The starting design is a 70-residue minibinder that rests its second and third helices against the bacterial arsenate reductase ArsC.

Target sequence: MPTGTQGSEAHHRPTVLFMCTGNSFRSQMAEAILRHLAGDRFEALSAGSHPAGFIHPLAVEALAGMGIPIGEQRSKSWDEFASRPIDAAITLCDHAAGQPCPDFPGAPLRAHWPLPDPGSAPGTDEDRLALAHQVARRLRRKIEGLIALDWSGDRGLLAERLRFLGEI

Starting binder: MTKEEAKREIQRVVDQFEEYPFFRQLKEYFKQAEEFRRETGASEEKKKAAFSEMLRQLLFFAKRRGLKLQ

Co-folded model of the target and the binder:
Amino acid sequence: MPTGTQGSEAHHRPTVLFMCTGNSFRSQMAEAILRHLAGDRFEALSAGSHPAGFIHPLAVEALAGMGIPIGEQRSKSWDEFASRPIDAAITLCDHAAGQPCPDFPGAPLRAHWPLPDPGSAPGTDEDRLALAHQVARRLRRKIEGLIALDWSGDRGLLAERLRFLGEI
Amino acid sequence: MTKEEAKREIQRVVDQFEEYPFFRQLKEYFKQAEEFRRETGASEEKKKAAFSEMLRQLLFFAKRRGLKLQ
């Protein structure tokens, strides 16, 4: 199977923005997973309501176990995308979902995919890493579902299906 | 351990294991995090806590890989 970068050719390549509070863990993993699995078909972005300013080493380690690089990603505020057309905006934690986020251009579909924060989980480092792996697997499954959706079809149905992925 | 001691130790560890792609990537992320904290005026308590946590994670990853820290 060829793996190629689909460049600026695709005028309708959906832009998907994953958001969490710190943009250091869950949303960084989500961005990396989508880019890895379907970067030729989707533009993957991530941001935070209150950026931590770094990428959590456990996120890097968990994705390395899946063979997925994080690359040149960085922790950043969702305000950086306030003027950016976004096709789907997905929150990954309850705190970010409750915050006033920008009204992104493009009338994005919105979904909430709540996931635990491995970085603040109790226990040992091995316990936190195990949770990080679990969260990464759950994100991958949701993102595989996202990739399989009909992005050129009915927007109401797309929105409904995108939100349903939060349940699995 | 003071903030400055933790910062120096973090740098020492990432430089020592620079041949490994994982640690090279962490070196870049720590550099970004330090710039961010400088630019945003993070409190000294938050800086110390961040450096302590980063060092703890680095030691954990080195140990998991059987890498010697001396």

On binder helix 2, F22, L26 and Y29 gather around the target's V60, while A33 and F36 lie along the target loop from P51 to F54. On helix 3, Q57 and F61 meet the target's P57, and F60 sits against its D125, E126 and L129. Binder arginines R56, R64 and R65 form salt bridges with target D125, E126 and E61, respectively. All structures and shifts in binding here are predictions, not measurements.

What does F36Y/Q57E do, adding a hydroxyl on binder helix 2 and an acid on helix 3?

Result: Predicted affinity is much lower. Originally, F36 lies against target P51, A52 and G53, and Q57 against P57. The candidate cannot be placed reliably on the target, so its contacts offer no explanation.

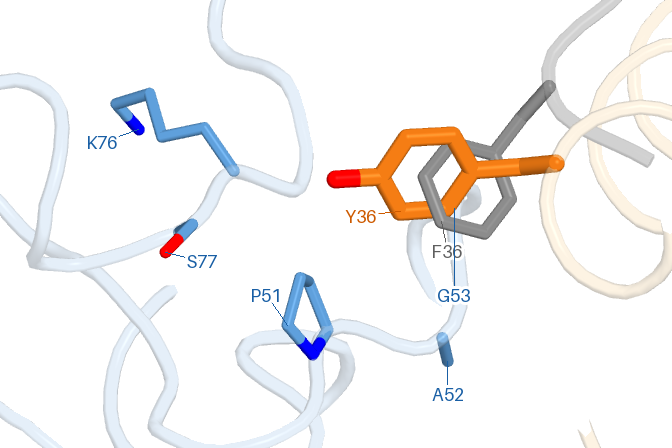
F36Y near target P51, A52 and G53, with the old side chain gray, the new one orange and target residues blue. Only one of the repeated predictions is pictured each time, with dashes for its possible hydrogen bonds; a bond that most other predictions lack is treated as absent in the text.

How does the binder fare with Q32R/Q57A?

Result: This pair has far lower predicted affinity. In the baseline, Q32 only grazes target G53, Q73 and R74, while Q57 touches P57. No dependable binding arrangement emerges, and the effects of the added charge and the shortened side chain cannot be separated.

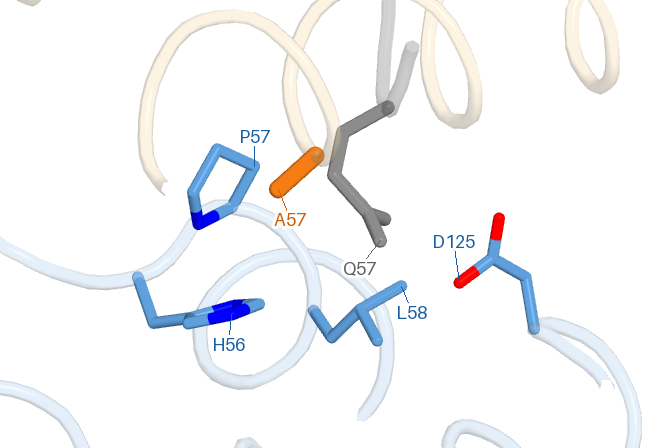
Q57A beside target H56, P57, L58 and D125.

What happens when F60I trades a binder ring for a branched chain?

Result: Predicted affinity falls steeply. F60 spans target D125, E126 and L129. Isoleucine is also hydrophobic but may be too short to cover that surface, though the candidate's placement is too uncertain to confirm this.

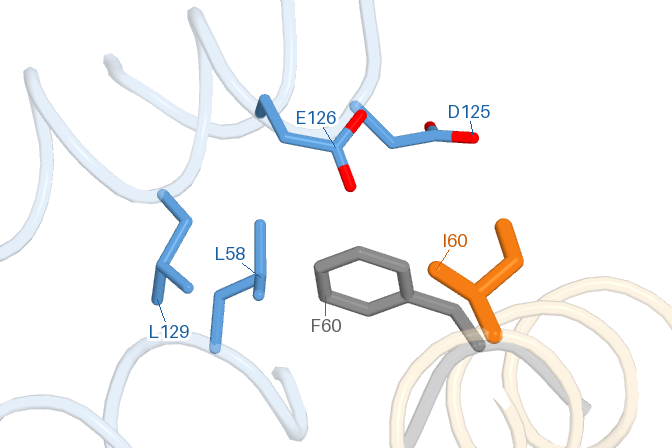
F60I with target L58, D125, E126 and L129.

What about F60H/R64F, on neighboring turns of binder helix 3?

Result: Predicted affinity is again far lower. The changes put a smaller, polar ring at 60 and remove the arginine that pairs with target E126 and leans on L129. Either could matter, and there is no trustworthy complex to inspect.

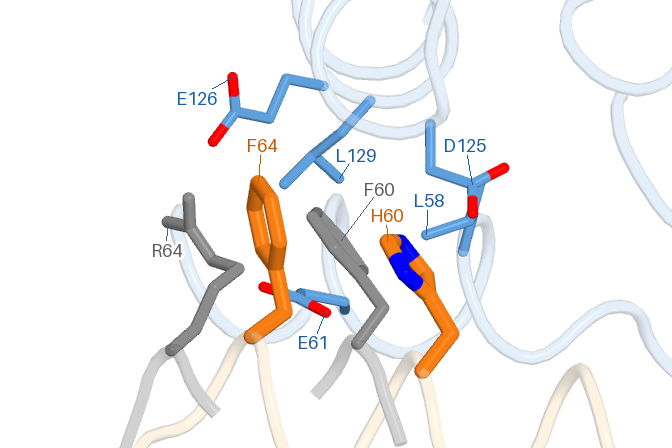
F60H/R64F near target E61, D125, E126 and L129.

How does leucine compare with phenylalanine in the binder change F61L?

Result: Predicted affinity is much higher, and this candidate becomes the baseline. L61 touches the same target residues as the ring did: P57, L58 and E61. Elsewhere, binder Q32 gains a hydrogen bond to the target's Q73 backbone and contact with R74, while binder A50 reaches target F54. A less bulky, more flexible side chain may let both helices settle better.

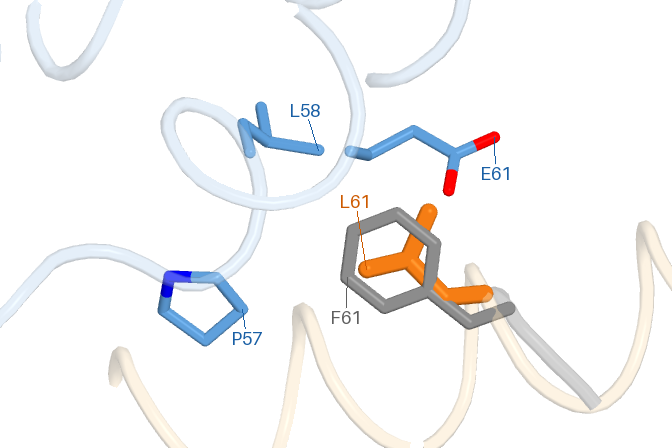
F61L against target P57, L58 and E61.

What follows when Q32E turns a binder amide into an acid?

Result: Predicted affinity is lower. E32 loses the hydrogen bond to the target's Q73 backbone and only skims E72, Q73 and R74. Glutamate's side chain cannot donate a hydrogen bond and may be repelled by E72. A new bond from binder Q25 to the target's I70 backbone apparently does not compensate.

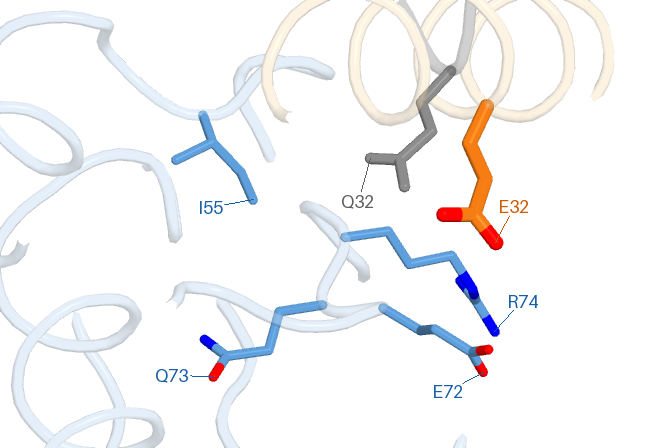
Q32E beside target E72, Q73 and R74.

Where does E53V/M54Q, on helix 3, leave the binder?

Result: It ends up with lower predicted affinity. E53 hydrogen-bonds to target H56 and M54 rests on target F54, but neither replacement keeps a lasting contact. Valine lacks a polar tip and glutamine is less hydrophobic than methionine, so both may contribute.

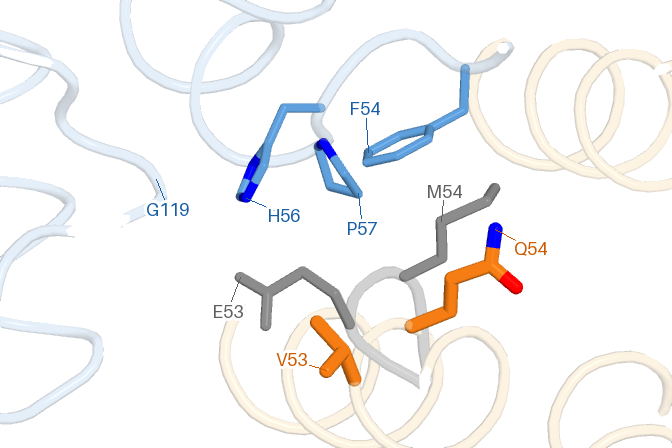
E53V/M54Q with target F54, H56, P57 and G119.

What is the effect of L26N/R65A, one change on each contacting helix?

Result: Predicted affinity drops sharply. Binder L26 fits against the target's nonpolar P57 and V60, which the polar N26 merely brushes. A65 gives up the salt bridge to target E61, and binder Y29 loses its bond to the target's G71 backbone. The cost cannot be assigned to one change.

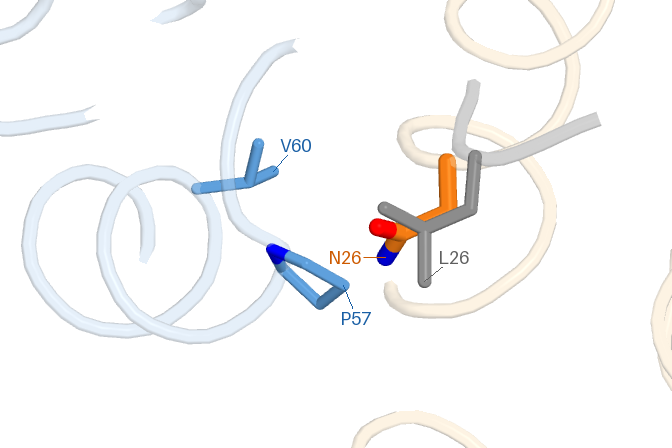
L26N next to target P57 and V60.

How does the binder respond to A33S, a single added hydroxyl?

Result: Its predicted affinity is far lower. A33 sits against target F54, whereas S33 holds no consistent contact, and binder E53 loses its hydrogen bond to target H56. The aromatic surface probably suits a methyl group better than a hydroxyl that would have to shed water.

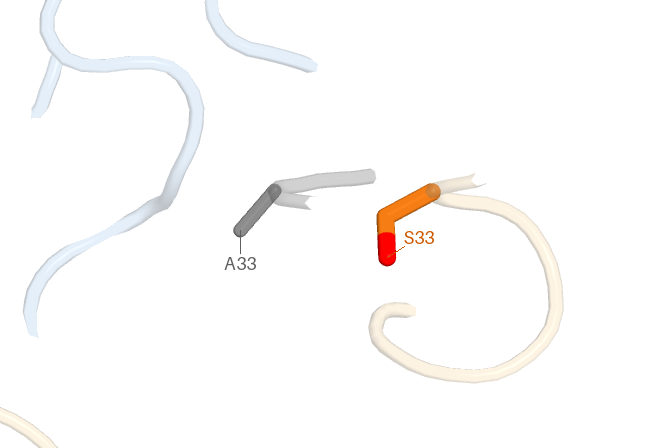
A33S, with the old binder overlaid on the new pose and no target residue near enough to draw.

What comes of combining Q57A/L61M on binder helix 3?

Result: Predicted affinity is higher, and both changes enter the baseline. Q57 touches target H56, P57 and L58 and hydrogen-bonds to D125; alanine keeps only P57. M61 retains target L58 and E61 but leaves P57. Meanwhile, binder F22 and M54 gain contact with target P57, and binder E53 with target F54. A small residue beside a flexible one may let their neighbors close in, though neither change is tested alone.

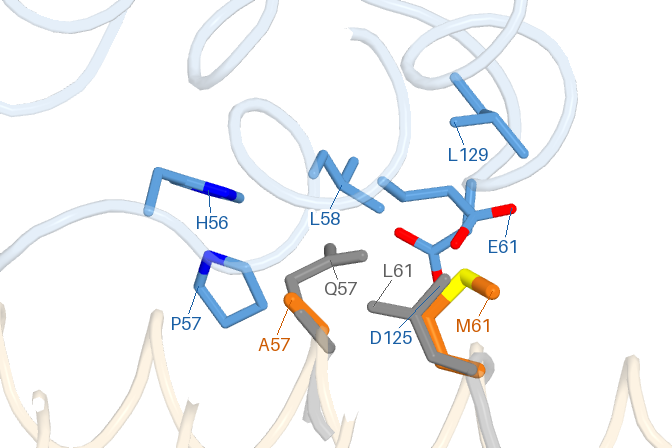
Q57A/L61M among target H56, P57, L58, E61 and D125.

Does E39Y, farther along binder helix 2, make a difference?

Result: Yes, predicted affinity is much lower. Neither residue keeps in touch with the target, so direct contacts do not explain it. The effect may be indirect: binder L26 and Y29 both lose target V60, and Y29 also leaves I70 while gaining a bond to the I55 backbone.

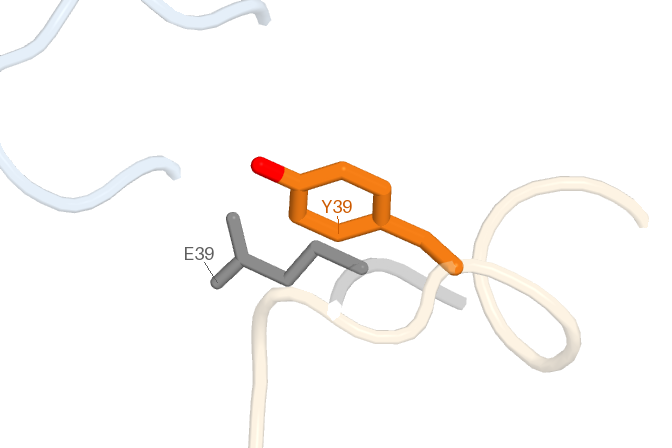
E39Y, with the old binder superimposed on the new pose and no target residue within drawing range.

What if R56E/F60S reverses one binder charge and replaces a ring with serine?

Result: Predicted affinity is far below the baseline's. R56 pairs with target D125 but sits near the like-charged R128; E56 swaps the attraction and the repulsion. F60 covers target L58, D125, E126 and L129, while serine reaches only D125. That lost coverage plausibly matters, but the reversal may too.

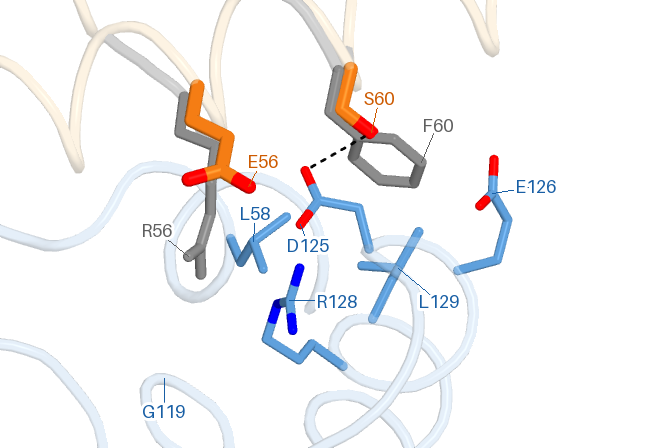
R56E/F60S near target L58, D125, E126, R128 and L129.

How does F36L play out on binder helix 2?

Result: The candidate's predicted affinity is much lower. F36 lies on target P51 and G53, whereas leucine touches S75 instead. A flat ring probably fits this proline and glycine surface better. Binder Q32 also loses its bond to the target's Q73 backbone.

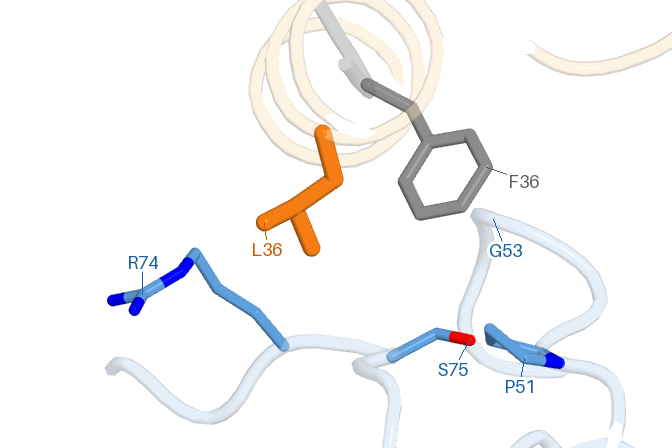
F36L with target P51, G53, R74 and S75.

What do histidine and threonine bring to the binder in E39H/A57T?

Result: They bring a large fall in predicted affinity. T57 touches target H56 and L58 as well as alanine's partner P57, but binder E53, M54 and M61 each lose a contact. The branched threonine may crowd the interface. H39 has no stable target contact, yet E39Y shows that this does not rule out an effect.

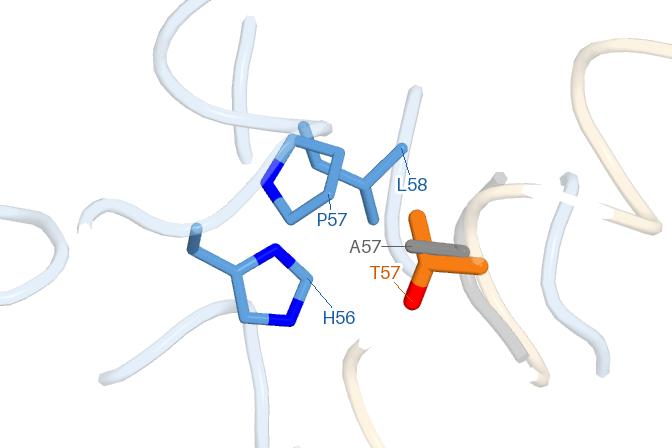
A57T against target H56, P57 and L58.

What is the outcome of F60V, on binder helix 3?

Result: Predicted affinity comes out far lower. Like serine, valine keeps only target D125, leaving L58, E126 and L129. Since valine is hydrophobic, this suggests that the ring's size and shape count as well.

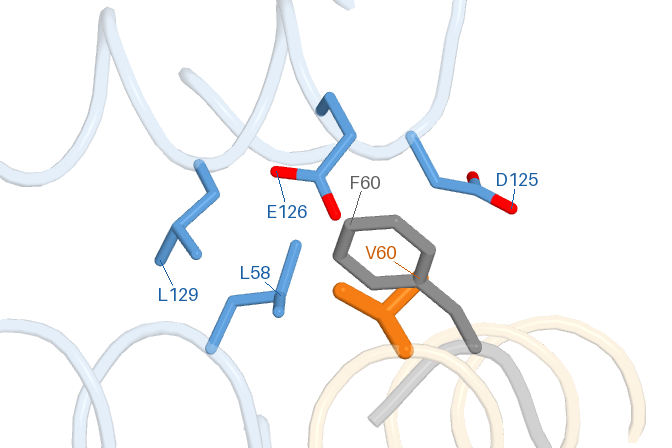
F60V with target L58, D125, E126 and L129.

How does the shorter, neutral side chain of E53N perform in the binder?

Result: Predicted affinity is lower. N53 still hydrogen-bonds to target H56 and adds a bond to the G119 backbone, but loses glutamate's packing against F54 and H56. Contact along the longer chain may be worth more than the extra bond.

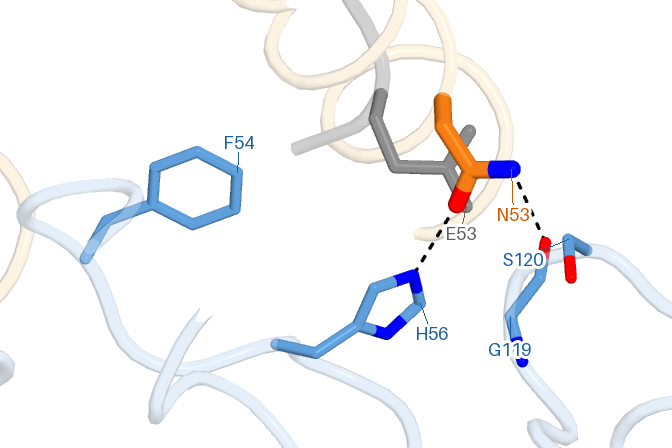
E53N beside target F54, H56 and G119.

What happens with Q32K/R37L, adding one positive charge to binder helix 2 and removing another?

Result: Predicted affinity is higher, and the pair is carried forward. K32 exchanges glutamine's contacts with target Q73 and R74 for a salt bridge and a backbone hydrogen bond with E72. L37 lightly touches target A52 and G53, where R37 had no lasting contact, and binder K46 now engages target P51 and A52. The new charge pair is a plausible contributor, but it is not isolated, and the earlier candidate with arginine at 32 fared poorly.

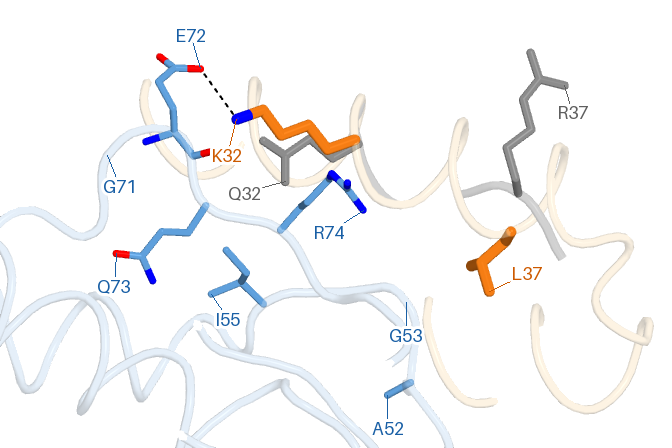
Q32K/R37L near target A52, G53, E72, Q73 and R74.

How does L37I/F60K, with a lysine facing two target acids, affect the binder?

Result: Predicted affinity is much lower. In the baseline, L37 only brushes target A52 and G53, while F60 covers L58, D125, E126 and L129. Losing the ring is the likelier cause, given the other changes at 60, but the modelled complex is too uncertain to tell.

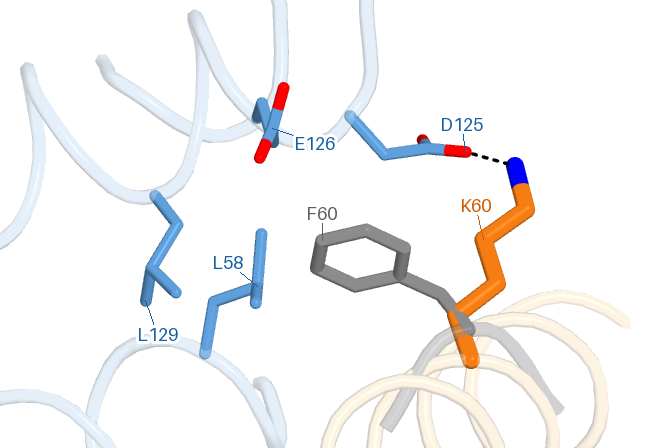
F60K beside target L58, D125, E126 and L129.

The best design overall carries Q32K/R37L/Q57A/F61M. Its predicted affinity is far higher than the starting binder's, and its interface is modelled with confidence.

Final binder: MTKEEAKREIQRVVDQFEEYPFFRQLKEYFKKAEEFLRETGASEEKKKAAFSEMLRALLFMAKRRGLKLQ

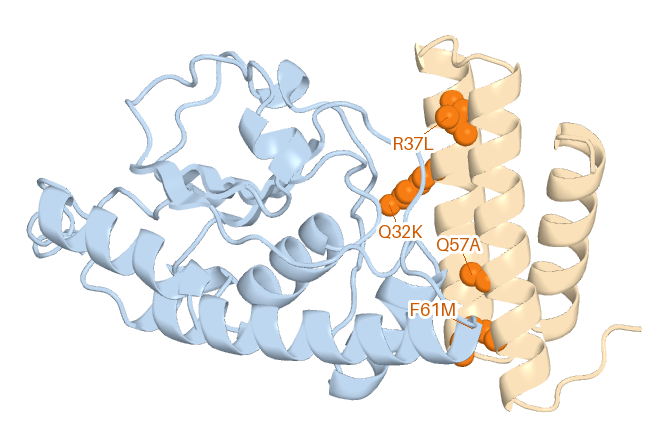
The final complex, with the target pale blue, the binder pale orange and side chains that differ from the start as orange spheres.

For this target, the predictions favor a largely nonpolar binder face over F54, P57, L58 and V60, with F22, L26 and Y29 clustered around the last of these. They favor phenylalanine at binder position 60, reaching from target L58 to L129, and at 36, against target P51 and G53. Alanine suits binder position 33, and glutamate suits 53, beside target F54 and H56. At binder 61, leucine does better than phenylalanine, and methionine paired with alanine at 57 does better still.

Around this core, binder K32, R56, R64 and R65 meet target E72, D125, E126 and E61, although no candidate isolates any of these salt bridges. The predictions argue against giving up the rings at binder 36 and 60, adding a hydroxyl at 33 or placing an acid at 32. They also favor keeping binder E39, even though it makes no lasting contact with the target.